A helical minibinder against Natranaerovirga dihydrofolate reductase

The starting design was an 82-residue minibinder that laid its first and third helices against dihydrofolate reductase from Natranaerovirga. Every structure and binding outcome described here was computed, and none was measured.

Target sequence: MIISHIVAIAKNNVIGKDNDIPWRIPGEQLRFKELTMNNTVIMGRKTYESLGRKLKGRDIIVISKTLEENNNQYRVAHTINKALEMSKGKDEVFIAGGGQLYKDTLHLADKLYITVLDDEIEGTIFYPKIDESQYNVTFEKYVTEAVIPYTYYTYERLNFY

Starting binder: SEEEKEARRQAVLAMDLKSMAAMKDIKAKTNLPVEEKLKILLPIHEEIVIETFREHGVEEIDEDDYEMLVDIALSNARYMLR

Co-folded model of the target and the binder:
């Protein structure tokens, strides 16, 4: 099973800010849907609650020690290890944040789907530092014609086999 | 198909640019509170999404994508108008 991160970050590595919606990249939101459709997506409770809309066609697992199950919308796992166990039999599982979940799981990630906005955003939540010696960049696309330019990266962990 | 996916990506890029232009136009032509500007922008953004997808050969847009793209356009307009 491939364990993947999927994240959008600013040039200064910011993911987000409490109760604030930074500049949103429409193309990245479409890409997020395309990559995750019919797949399992694991996220923290705050990230799930911040979505503001249902993620149709995805199998959602929320990491929480206190949230009650809602099998029409999501399943609950108390730990990342349990969420990964619940995802066994899938080809790929996506970790979609927040910042602490990215930090706790980067060492497990086989792939990183990262979108980098070519702008700095004020915020308090950061994506963890990547040891780039452990990954190959297998995809890179600069989108210069966007309102604010951004780059898609895919990192794949060395010795992935 | 991959051709359909590329058409959607190009439509979204065009939609984002047109939505920004519409926001700048309303900002320049009016001295209204942000919430009133957003009320004017909503139907404009809705039309932009439909028109740009049609122009790129995507006659029907998934309702979920439509709602997402309009919401993003308004959210970005609010951010820029602050």

The binder's first helix covered the target's Pro26 and the stretch from Val143 to Val147, with a salt bridge from binder Arg9 to target Glu34. Its third helix ran along target Trp23, Arg24 and Gln29, and acidic residues around the start of that helix paired with the target's Lys33 and Arg53. Each candidate was built on and compared with the best design so far, the reference. All mutations were in the binder.

The first candidate combined I72M and Y79M. Ile72 had rested on target Arg24, Pro26 and Gln29, while Tyr79 only grazed Ile21 and Trp23. With these installed, the design was predicted to be an inferior binder. Met72 kept the old contacts and added target Ile25, and Met79 lay against Pro22 and Trp23. Flexible methionines may have cost more to order than the extra contact repaid.

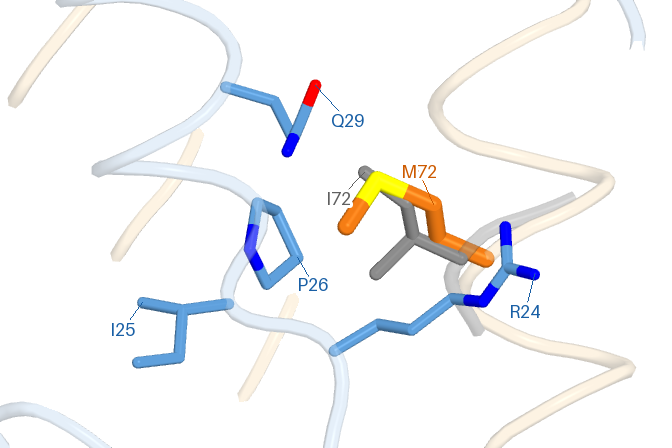
I72M beside target Arg24, Ile25, Pro26 and Gln29, with the old side chain gray, the new one orange and the target blue. Throughout, dashed lines are the polar contacts of just the one model drawn; the text follows the consensus of the predictions, so the two can differ.

L69I and I72L changed that same isoleucine and a leucine at the edge of target Pro26. The predicted affinity trailed that of the reference. Leu72 reached the same three residues, but Ile69 made no lasting contact, and the binder's Asp71 lost its salt bridge to target Arg24. Moving the side-chain branch points may have disturbed how the third helix was seated.

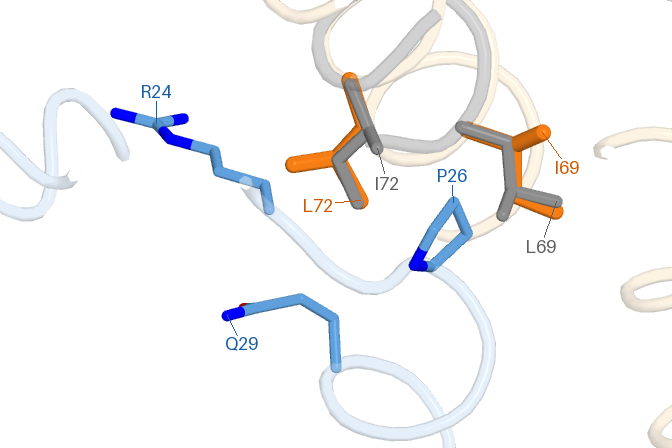
I72L and L69I with target Arg24, Pro26 and Gln29.

Next came D16Y and L17K. Asp16 had sat between target Pro26 and Val147, and Leu17 against Val147. Modelled recognition of the target was far poorer, and no reliable binding mode emerged. With no contacts to read, one could only suspect that the ring crowded position 16, or that lysine suited the valine surface badly.

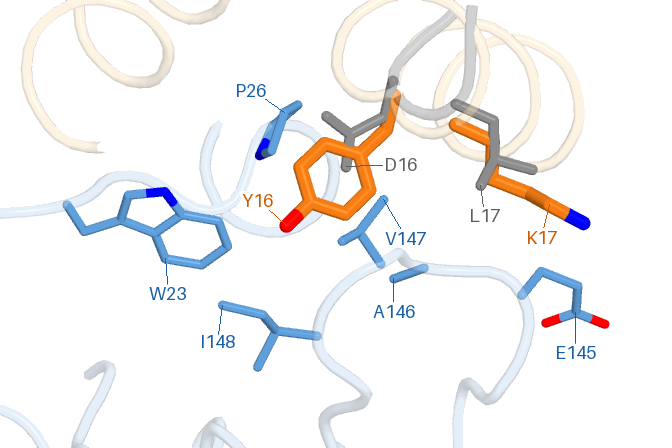
D16Y and L17K near target Trp23, Pro26 and Glu145 to Ile148.

V12I enlarged a valine lying on target Pro26, and I50R replaced a second-helix residue outside the interface. Together they produced no net change in predicted binding. Ile12 extended to target Leu30, while Arg50 stayed clear of the target. There was evidently room for another methyl group, with no apparent reward.

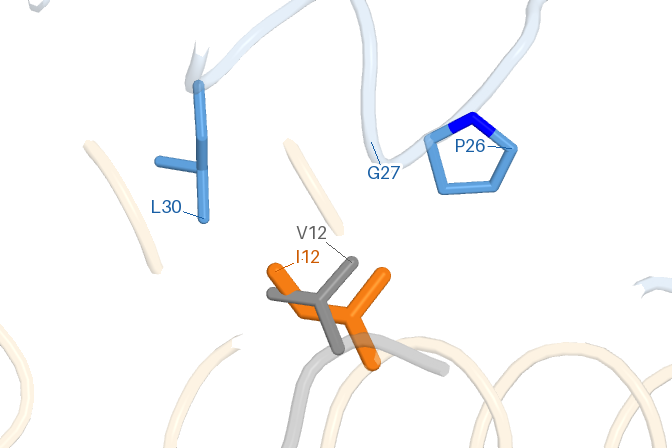
V12I with target Pro26, Gly27 and Leu30.

R9L and Y79F altered the arginine paired with target Glu34 and the tyrosine skimming Ile21 and Trp23. This candidate was expected to be a weaker binder. Leu9 merely brushed target Gly27, Lys141 and Tyr150, Phe79 settled on Pro22, and the bridge from binder Asp71 to target Arg24 also went. Trading charge pairs for slight nonpolar contact was a plausible cause.

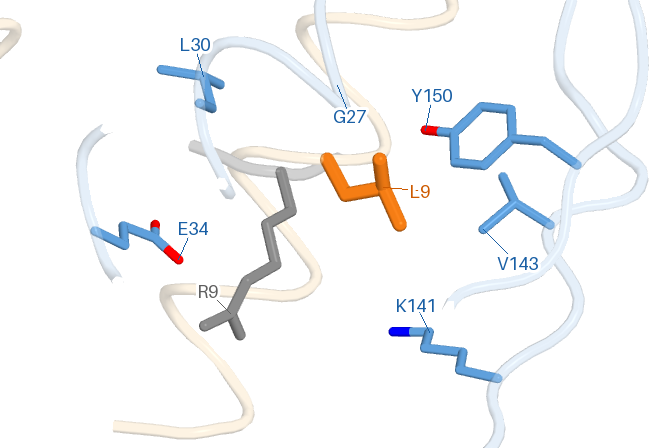
R9L among target Gly27, Leu30, Glu34, Lys141 and Tyr150.

Y79V and M80K changed that tyrosine and its neighbor, which leaned on target Trp23. The computed affinity roughly equalled that of the reference. Val79 met target Pro22 and Lys80 still lay on Trp23, presumably because the aliphatic stem of lysine can cover an indole much as methionine does.

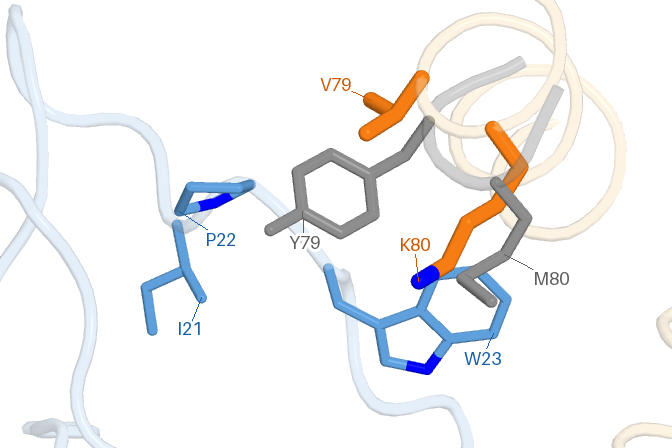
Y79V and M80K with target Ile21, Pro22 and Trp23.

K5Y and E67W replaced a lysine barely reaching target Glu34 and a glutamate paired with Arg53. Predicted recognition was about equal to that of the reference. Tyr5 lay across target Leu30 and Glu34, but Trp67 found no partner, and the bridges from binder Arg9 to Glu34 and binder Asp62 to Lys33 disappeared. New packing may have offset the losses, or these bridges may have been worth little.

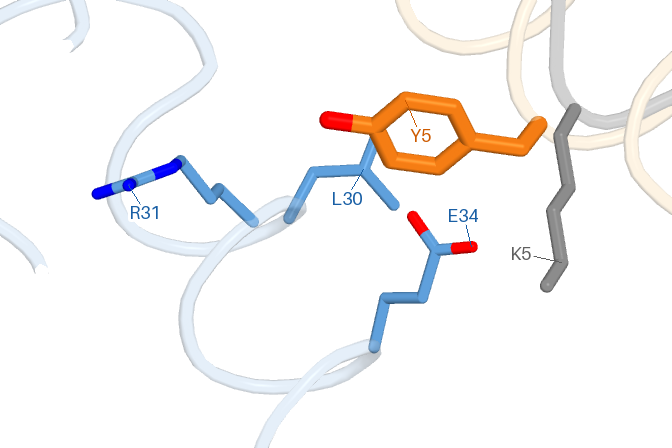
K5Y with target Leu30, Arg31 and Glu34.

D16E lengthened the aspartate between target Pro26 and Val147, and E47R reversed a charge away from the interface. Introduced into the reference, they produced a gain in predicted binding, and this candidate became the new reference. Glu16 kept both contacts and hydrogen-bonded to the backbone of Val147, although binder Met15 and Leu17 drew back from the target. The extra methylene probably put the carboxylate within easier reach of the backbone, though an indirect contribution from Arg47, which stayed off the target, could not be excluded.

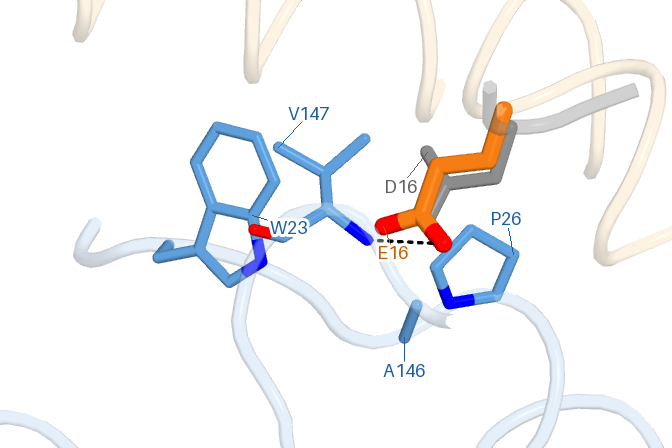
D16E with target Trp23, Pro26, Ala146 and Val147.

L17Y and D65Q followed. Leu17 now only skirted target Glu145 and Val147, and Asp65 was paired with Lys33. The result was predicted to be an equivalent binder. Tyr17 covered target Glu145 to Val147 and hydrogen-bonded to the backbone of Glu145 and Ala146, whereas Gln65 gave up the salt bridge. Binder Leu13 and Met20 each lost a contact too, so gains and losses may have cancelled.

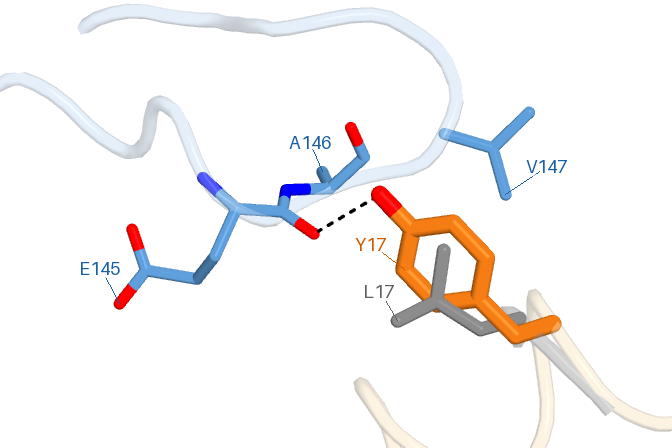
L17Y with target Glu145, Ala146 and Val147.

M15Q and K37M changed two residues with no persistent target contact in the reference. The predicted affinity exceeded that of the reference, and both mutations were carried forward. Gln15 just reached target Pro26, and Met37 touched nothing on the target. Elsewhere, binder Leu17 returned to Val147, and binder Asp64 engaged Arg53 through a salt bridge and a backbone hydrogen bond. The new side chains' own contacts did not explain the gain, which may have reflected a subtle resettling of the helices.

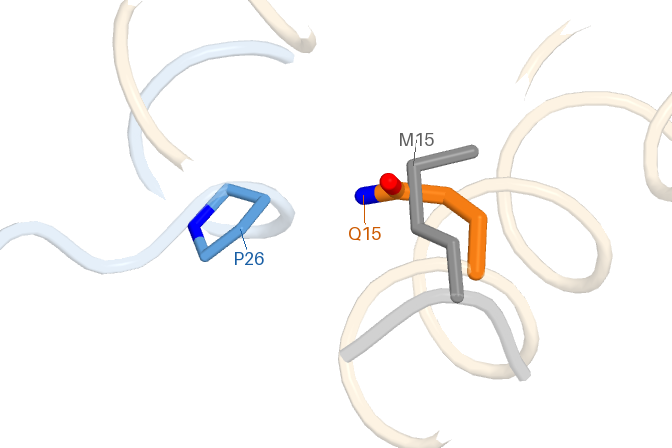
M15Q beside target Pro26.

S19V and M20F replaced a serine off the interface and the methionine spanning target Trp23 and Val147. Modelled recognition was much poorer than in the reference. The binder shifted, Val19 made no steady contact, and Phe20 kept only a glancing one with Val147. Binder Arg9, Val12 and Leu13 lost their holds on Glu34, Pro26 and Val143, respectively. A rigid ring probably could not fit where methionine had, though Val19 may also have strained the helix.

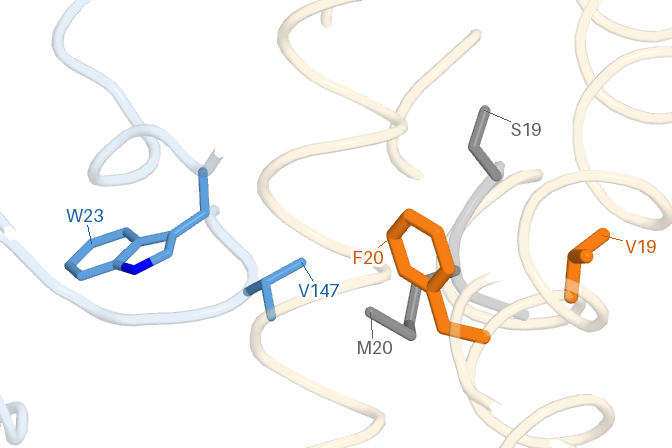
M20F and S19V with target Trp23 and Val147.

L69A and Y79H altered the leucine bordering target Pro26 and the tyrosine, which now rested on Pro22. They produced a loss in predicted binding. Ala69 fell short of the target, and His79 only brushed Ile21 and Pro22. Both changes removed nonpolar surface, and Leu69 may also have been supporting the binder's own packing.

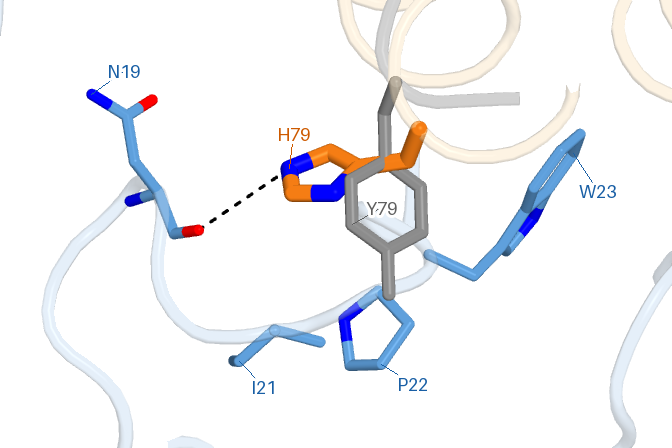
Y79H with target Asn19, Ile21, Pro22 and Trp23.

R9N and E16F replaced the partner of target Glu34 and the glutamate bonded to the Val147 backbone. The design was predicted to be a far inferior binder and could not be placed with confidence. Asparagine cannot form a salt bridge, and phenylalanine adds bulk without a hydrogen-bond acceptor, so either could have contributed.

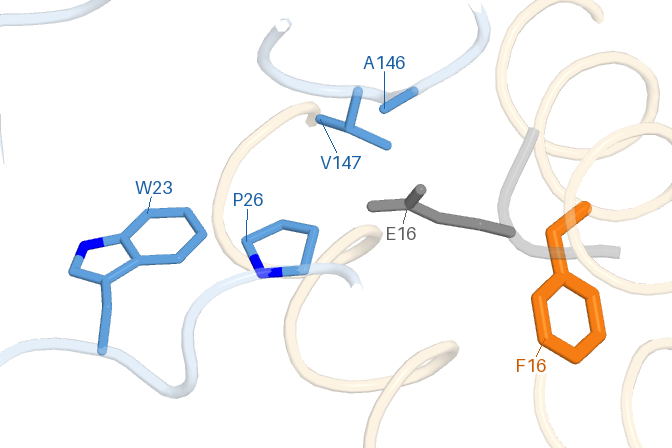
E16F with target Trp23, Pro26, Ala146 and Val147.

N31S changed a loop residue away from the target, and M80R the methionine on target Trp23. The expected affinity about matched that of the reference. Ser31 remained out of contact and Arg80 lay on Trp23, as lysine had, suggesting that a long side chain sufficed there even when positively charged.

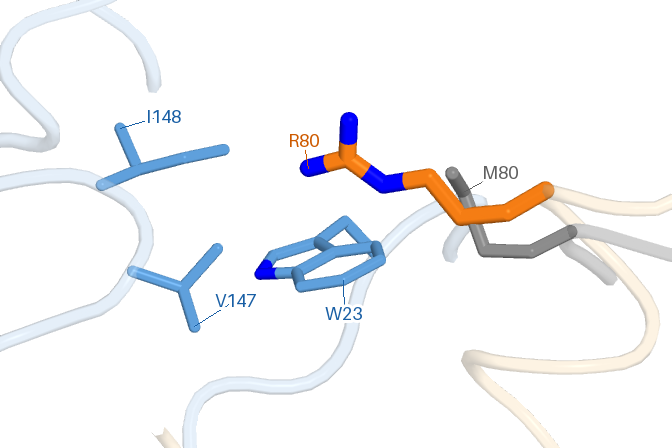
M80R with target Trp23, Val147 and Ile148.

E16K and Y79Q replaced the glutamate between target Pro26 and Val147 and the tyrosine on Pro22. Predicted recognition was far poorer, with no trustworthy arrangement of the complex. Lysine cannot accept the hydrogen bond that glutamate did. Since other replacements of Tyr79 had all left the binder docked, position 16 was the likelier cause.

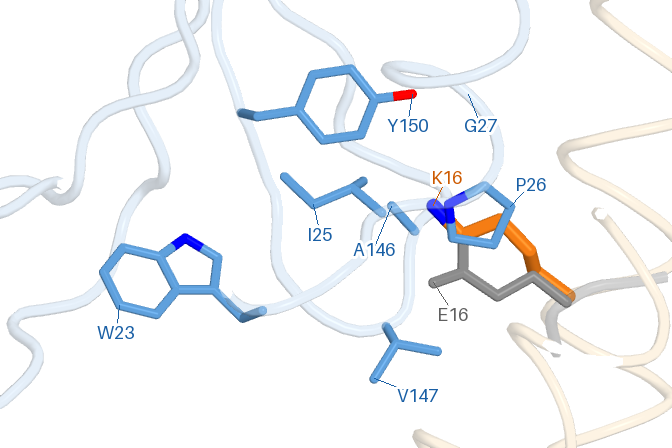
E16K with target Trp23, Pro26, Val147 and Tyr150.

The best design overall carried D16E, E47R, M15Q and K37M. It was predicted to bind far better than the starting design, and its interface was modelled with confidence.

Final binder: SEEEKEARRQAVLAQELKSMAAMKDIKAKTNLPVEEMLKILLPIHERIVIETFREHGVEEIDEDDYEMLVDIALSNARYMLR

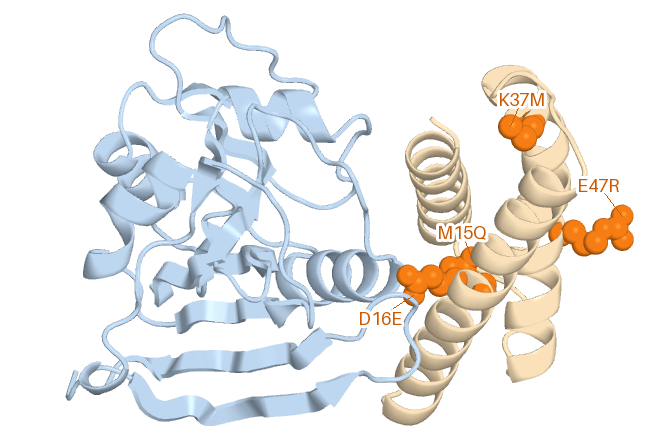
The final complex, with the target pale blue, the binder pale orange and the side chains that differ from the start as orange spheres.

For this target, the predictions favored an acidic residue at binder position 16, preferably a glutamate reaching the backbone of target Val147. Every candidate with an aromatic residue or lysine there lost its defined binding mode, although each carried a second mutation. Around it they favored aliphatic cover: valine or isoleucine at 12 on target Pro26, Leu13 and Leu17 on the Val143 to Val147 stretch, and a flexible methionine rather than phenylalanine at 20, between Trp23 and Val147.

On the third helix, they favored keeping Leu69 and Ile72 by target Pro26, along with Asn76, which hydrogen-bonded to the Arg24 backbone and was never varied. Position 80 accepted methionine, lysine or arginine against target Trp23, and no candidate that replaced Tyr79 came out ahead. The preferred design also kept Arg9 opposite target Glu34 and the acidic group of Asp62, Asp64, Asp65 and Glu67 opposite Lys33 and Arg53, though some of those bridges could be traded for other contacts. Simply adding contact at the rim with larger side chains brought no predicted gain.